The target is a UspA domain-containing protein from Rhodobacterales.

Target sequence: MFDNVLLPIDLNHQASWEKALPMGLKLSGTNGTLHLLGIVHDLGAAAIASYLPDGFEERALQKMKADLDAFIAEKLPAGAKAEAHVGHGHVPEHILSAARDLGADVIVMASHPPDELMTFLVGSHADRVVRHADRPVLVVR

Starting nanobody, numbered sequentially along the chain: DVQLQESGGGLVQAGGSLRLSCAASGSISSASAMGWWRQAPGKEREFVARILRNGNTSLADSVKGRFTISIDSAENTLALQMNRLKPEDTAVYYCFAYIGQPYWGQGTQVTVSS

All structures and binding outcomes here are computed, and none has been tested by experiment.

The first candidate is Ser32→Lys, in the binder's CDR1, where the serine hydrogen-bonds to the target's Glu83. The calculation strongly disfavors it and finds no reliable way to seat the binder. Lysine might seem a natural partner for glutamate, but its long side chain probably needs more room than this site offers. The starting design remains the reference.

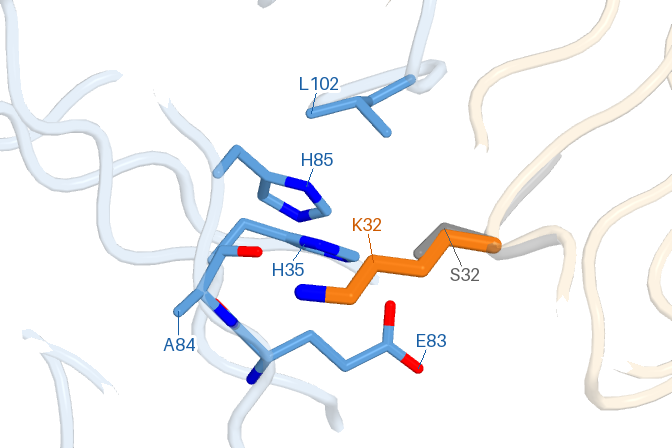
Ser32→Lys laid onto the earlier pose near the target's Glu83 and His85, with the old side chain gray, the new one orange and target residues blue. Throughout, dashed lines are the polar contacts of just the one model drawn; the text goes by what most predictions agree on, which may be fewer bonds.

Thr57→Ile alters a CDR2 residue that has no stable contact with the target. Predicted binding stays about the same. Isoleucine makes no lasting contact either, and although the binder's Arg50 loses its packing against the target's Gly103, that seems to matter little. The reference is unchanged.

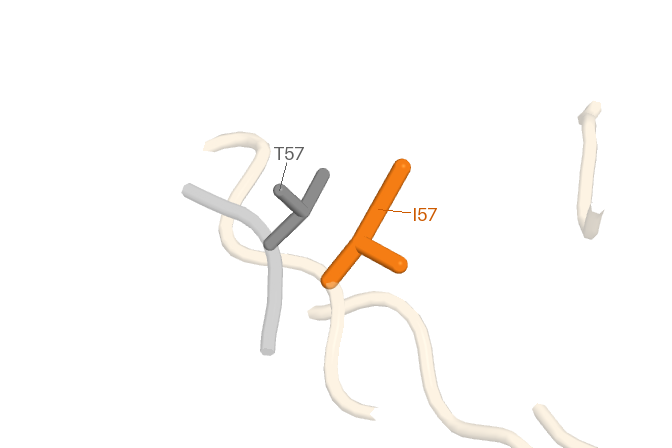
Thr57→Ile, with no target residue near enough to draw.

Ser32→Ala removes the hydroxyl that bonds to the target's Glu83. This is predicted to weaken binding. Alanine only grazes the target's Glu83, His85 and Leu102, and new packing between the binder's Ala33 and that leucine does not compensate. Small size alone appears insufficient here, with the hydroxyl doing useful work.

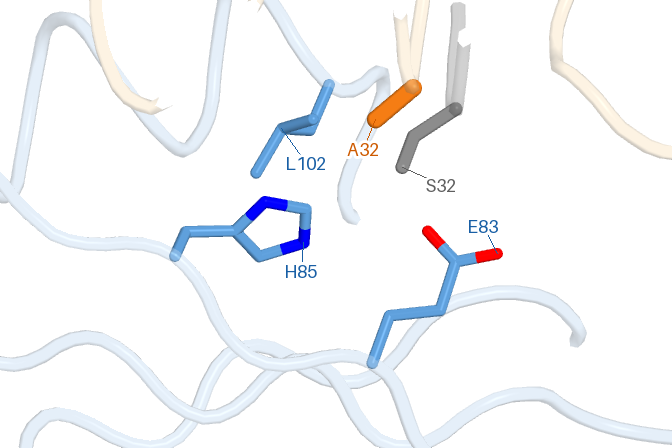
Ser32→Ala beside the target's Glu83, His85 and Leu102.

Ser32→Arg offers the target's Glu83 a guanidinium group in place of the serine's hydrogen bond. The result is a large predicted loss, with no dependable model of the complex. Taken with lysine and alanine, this suggests that the position needs a side chain both short and polar, so serine stays.

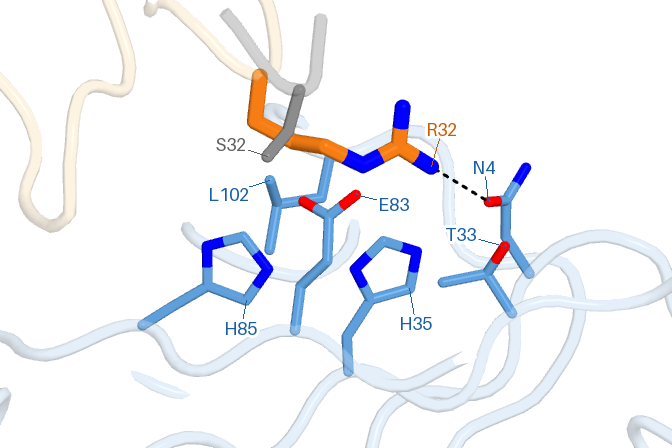
Ser32→Arg with nearby target residues, including His35, Glu83 and His85.

In CDR3, Tyr98→Ile replaces a ring that rests against the target's His85, Asp101 and Leu102. The candidate is far less likely to bind, by the model, which cannot place it with confidence. A short, branched side chain probably cannot cover the surface that the flat tyrosine spans.

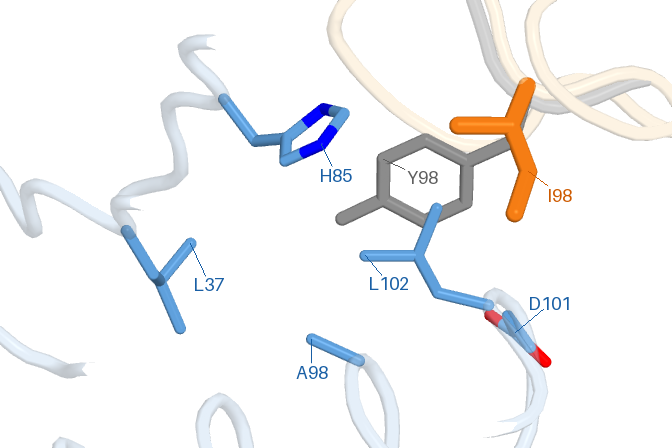
Tyr98→Ile laid onto the earlier pose, near the target's His85, Ala98, Asp101 and Leu102.

Leu52→Glu puts a charge in CDR2, where the leucine only brushes the target's Asn4 and Leu102. The calculation rates it about level with the reference. Glutamate gains a hydrogen bond to that asparagine, but the cost of drawing a carboxylate out of water may cancel the benefit. It is not carried forward.

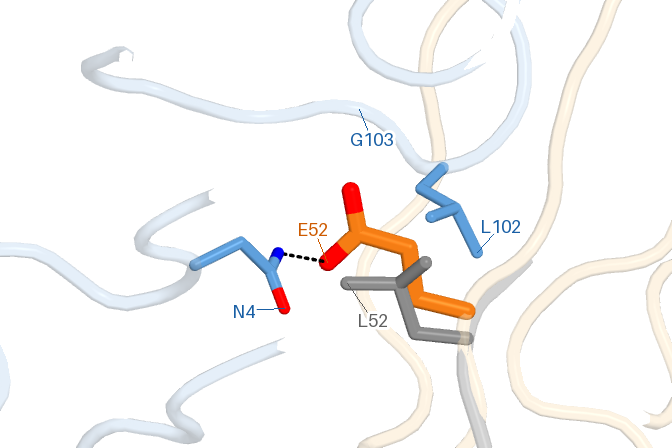
Leu52→Glu next to the target's Asn4, Leu102 and Gly103.

Leu52→Tyr tries an aromatic ring at the same spot, in place of leucine's light contact with the target's Asn4 and Leu102. This substitution is predicted to strengthen binding. The tyrosine lies against the target's His35 and hydrogen-bonds to the backbone of its Leu102. The binder's Arg50 now bonds to the backbone of the target's Asp101 and packs against Leu102, leaving Gly103.

There are apparent costs, as the binder's Ser32 loses its bond to Glu83 and its Arg53 comes close to the target's similarly charged Lys65. Still, tyrosine seems to combine reach, packing surface and a polar tip in a way that neither leucine nor glutamate can. This candidate becomes the reference.

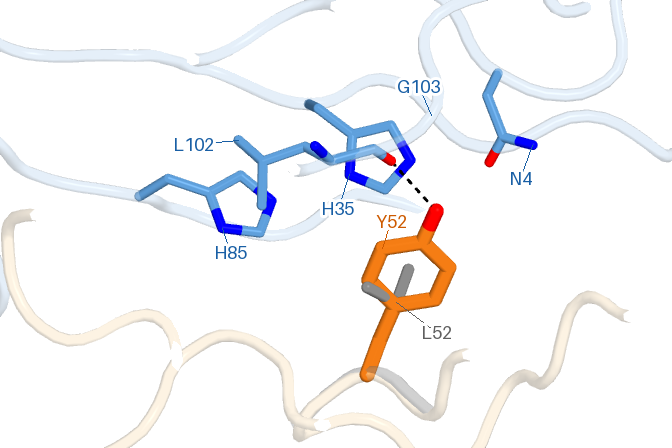
Leu52→Tyr, with the old binder laid onto the new pose, among the target's Asn4, His35 and Leu102.

Next comes Tyr98→Leu. In the current reference, this tyrosine hydrogen-bonds to the target's His94 and leans on its Asp101 and Leu102. The calculation heavily disfavors the change and yields no trustworthy pose. Leucine, like isoleucine, is hydrophobic but has neither ring nor hydroxyl, so one or both of those features probably matter.

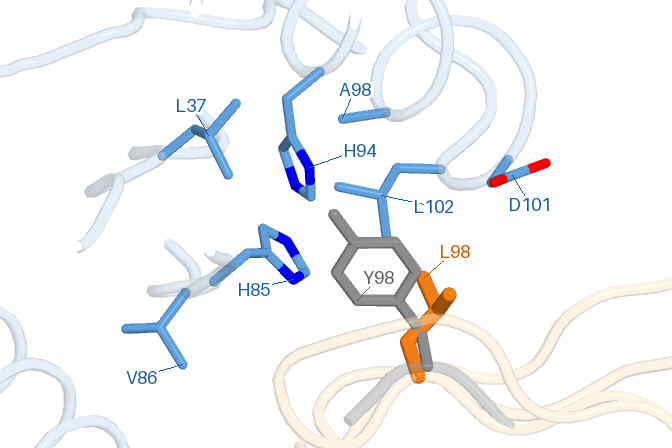
Tyr98→Leu laid onto the earlier pose, near the target's His94, Asp101 and Leu102.

Arg50→Gln changes the CDR2 residue that bonds to the backbone of the target's Asp101 and packs against its Leu102. Predicted binding weakens sharply, and the model settles on no convincing complex. These target residues lie at the end of a helix, where exposed backbone carbonyls welcome a positively charged donor. Glutamine is shorter and neutral, and is likely a poor stand-in.

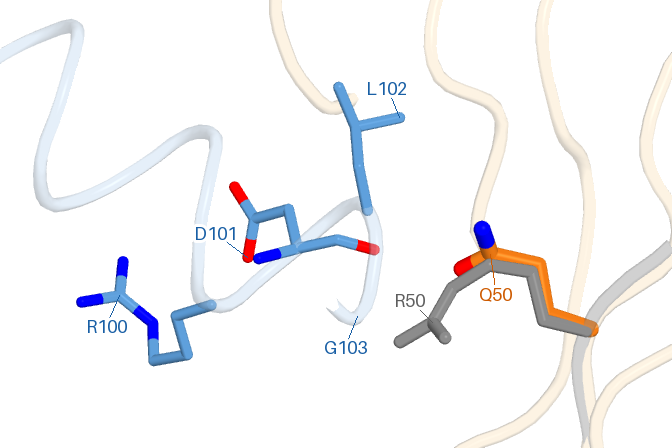
Arg50→Gln laid onto the earlier pose, beside the target's Arg100, Asp101, Leu102 and Gly103.

Ala33→Ile enlarges a CDR1 residue that lightly touches the target's Leu102. The outcome is a predicted loss. Isoleucine does pack against the leucine, so the contacts alone do not explain the result, though its bulk may strain the loop. Alanine is retained.

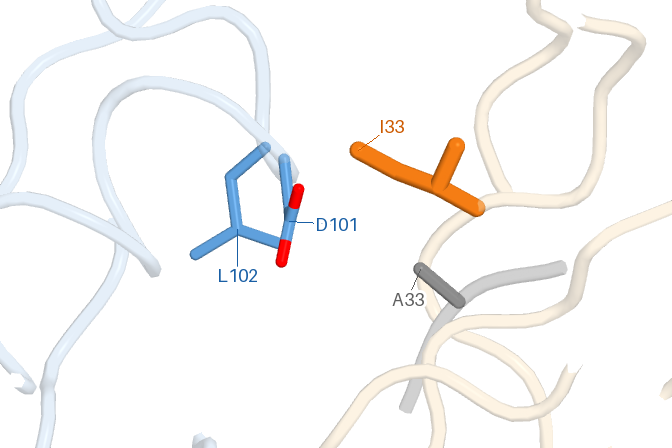
Ala33→Ile facing the target's Asp101 and Leu102.

Asn54→Gly strips the side chain from a CDR2 residue that skims the target's Thr33, Ala82 and Glu83. The model sees little difference in binding. Glycine hydrogen-bonds to Glu83 through its own backbone, suggesting that the side chain is dispensable in this pose. The reference keeps its asparagine.

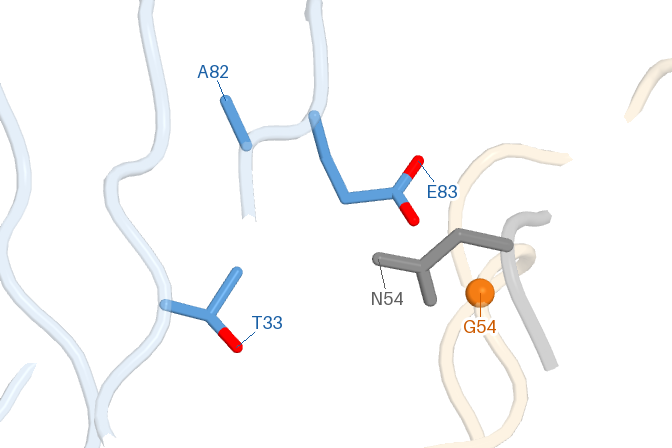
Asn54→Gly near the target's Thr33, Ala82 and Glu83.

Gln101→Leu acts on the binder's CDR3, where the glutamine makes only glancing contact with the target's Val86. The calculation favors this candidate. Leucine nestles against the target's Leu61 and Val86, a hydrophobic patch that plausibly suits it better than a polar amide. Elsewhere, the binder's Ser32 regains its bond to Glu83 and its Arg53 moves clear of Lys65, while Tyr52 loses its packing on His35. The new reference carries Leu52→Tyr/Gln101→Leu.

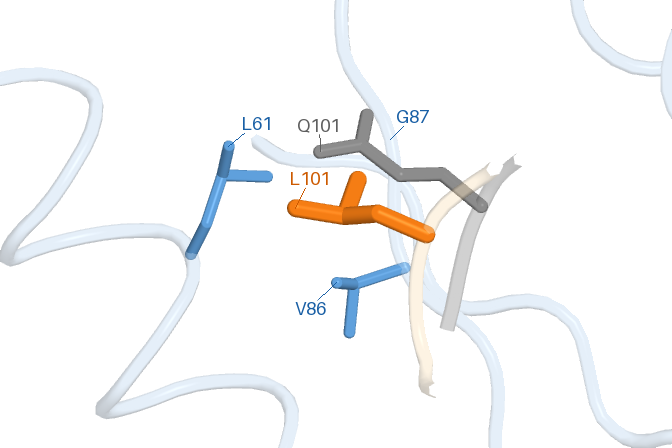
Gln101→Leu, with the old binder laid onto the new pose, beside the target's Leu61, Val86 and Gly87.

Arg50→Lys keeps the positive charge of a residue that now bonds to the backbone of the target's Arg100 and Asp101 and rests on its Leu102. By the model, this candidate is much less likely to bind, and its placement is uncertain. Charge alone is apparently not enough. Arginine's broad guanidinium can bridge neighboring carbonyls, which both lysine and glutamine would probably struggle to reproduce.

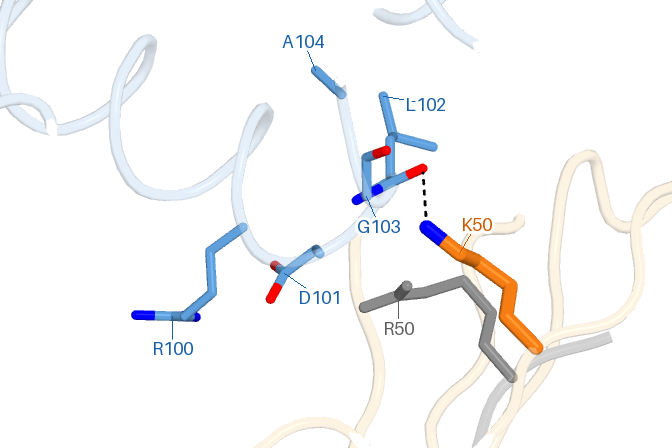
Arg50→Lys alongside the target's stretch from Arg100 to Ala104.

Pro102→Tyr brings a large ring to a CDR3 position where the proline just reaches the target's Asp101. A steep predicted loss follows, with no credible pose. The ring may be too bulky to fit against the nearby target helix, and the reference stands.

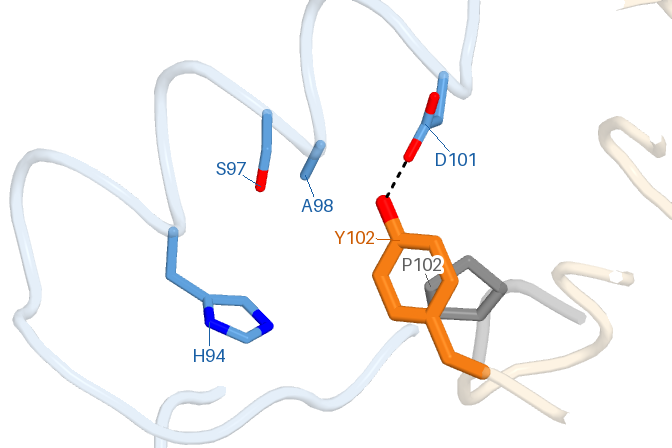
Pro102→Tyr near the target's His94, Ser97, Ala98 and Asp101.

Pro102→Ser exchanges the same proline, and its faint contact with the target's Asp101, for a small polar residue. This brings a predicted gain. Serine hydrogen-bonds to the target's Arg100 and Asp101, and the binder shifts its pose. The binder's Ser32 switches from Glu83 to the target's His85, which it both bonds to and packs against, while Arg50 adds packing on Asp101. The binder's Tyr52 stops packing on Asn4, and its Arg53 gives up a salt bridge with Glu83.

Since tyrosine also removed the proline and also carried a hydroxyl, the likely advantage is a polar group on a compact side chain, though the wider rearrangement may contribute. This candidate becomes the reference.

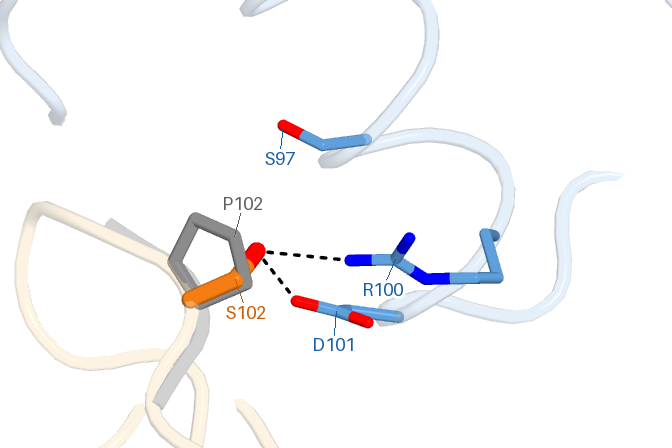
Pro102→Ser, with the old binder laid onto the new pose, beside the target's Ser97, Arg100 and Asp101.

Ser30→Asp adds a negative charge to CDR1, at a residue with no persistent target contact. Predicted binding is essentially unchanged. Aspartate finds no steady partner either, probably remaining in solvent, and the substitution is not kept.

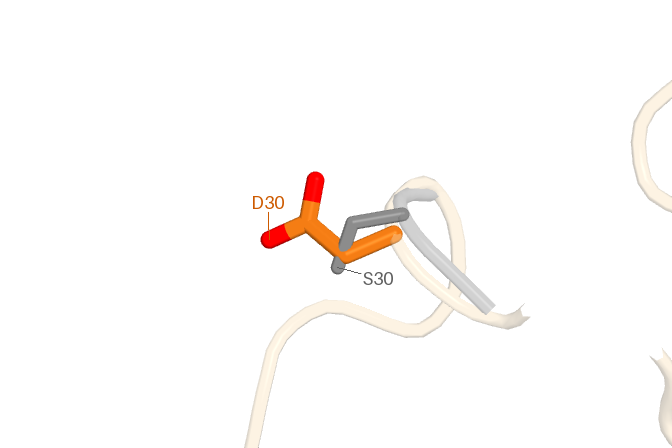
Ser30→Asp, with no target residue close enough to show.

The best design overall carries Leu52→Tyr/Gln101→Leu/Pro102→Ser. It has a confidently modelled interface and is predicted to bind far better than the starting nanobody.

Final sequence: DVQLQESGGGLVQAGGSLRLSCAASGSISSASAMGWWRQAPGKEREFVARIYRNGNTSLADSVKGRFTISIDSAENTLALQMNRLKPEDTAVYYCFAYIGLSYWGQGTQVTVSS

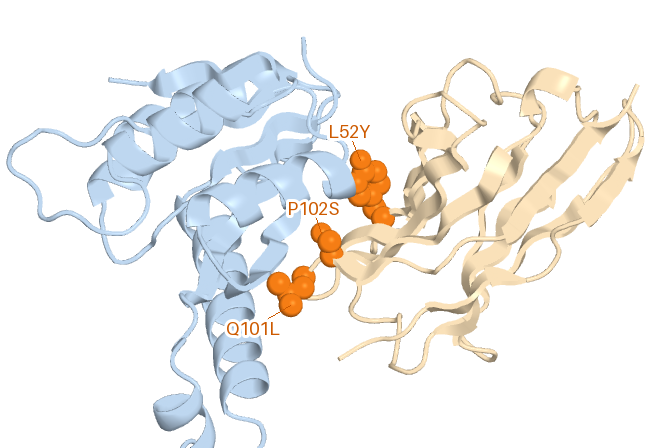
The final complex, with the target pale blue, the binder pale orange and the substituted side chains as orange spheres.

The predictions favor a binder that grips the target's helix from His94 to Leu102 along with the neighboring strands. At the helix, they favor arginine at binder position 50 to bond with the backbone of Arg100 and Asp101, and tyrosine at 98 to bond with His94 and cover Ala98, Asp101 and Leu102. A small polar residue at binder position 102 engages the target's Arg100 and Asp101. The binder's Trp37 and Trp104 also pack on that arginine, and Phe96 on the aspartate, though these were never varied.

Along the strands, the calculations prefer serine at binder position 32, finally paired with the target's His85, and tyrosine at 52, which reaches Asn4, His35 and Leu102. Leucine is favored at binder position 101. In the final pose it rests on the target's His88, which also forms a backbone hydrogen bond with the binder's Gly100.

The changes to avoid, by these predictions, are long basic side chains or loss of the hydroxyl at binder position 32, extra bulk at 33 or 102, aliphatic replacements for Tyr98, and even lysine in place of Arg50. The substitutions tried at 30, 54 and 57 make little computed difference. Every predicted gain comes from a position that only lightly touched the target and received a side chain suited to the adjacent surface.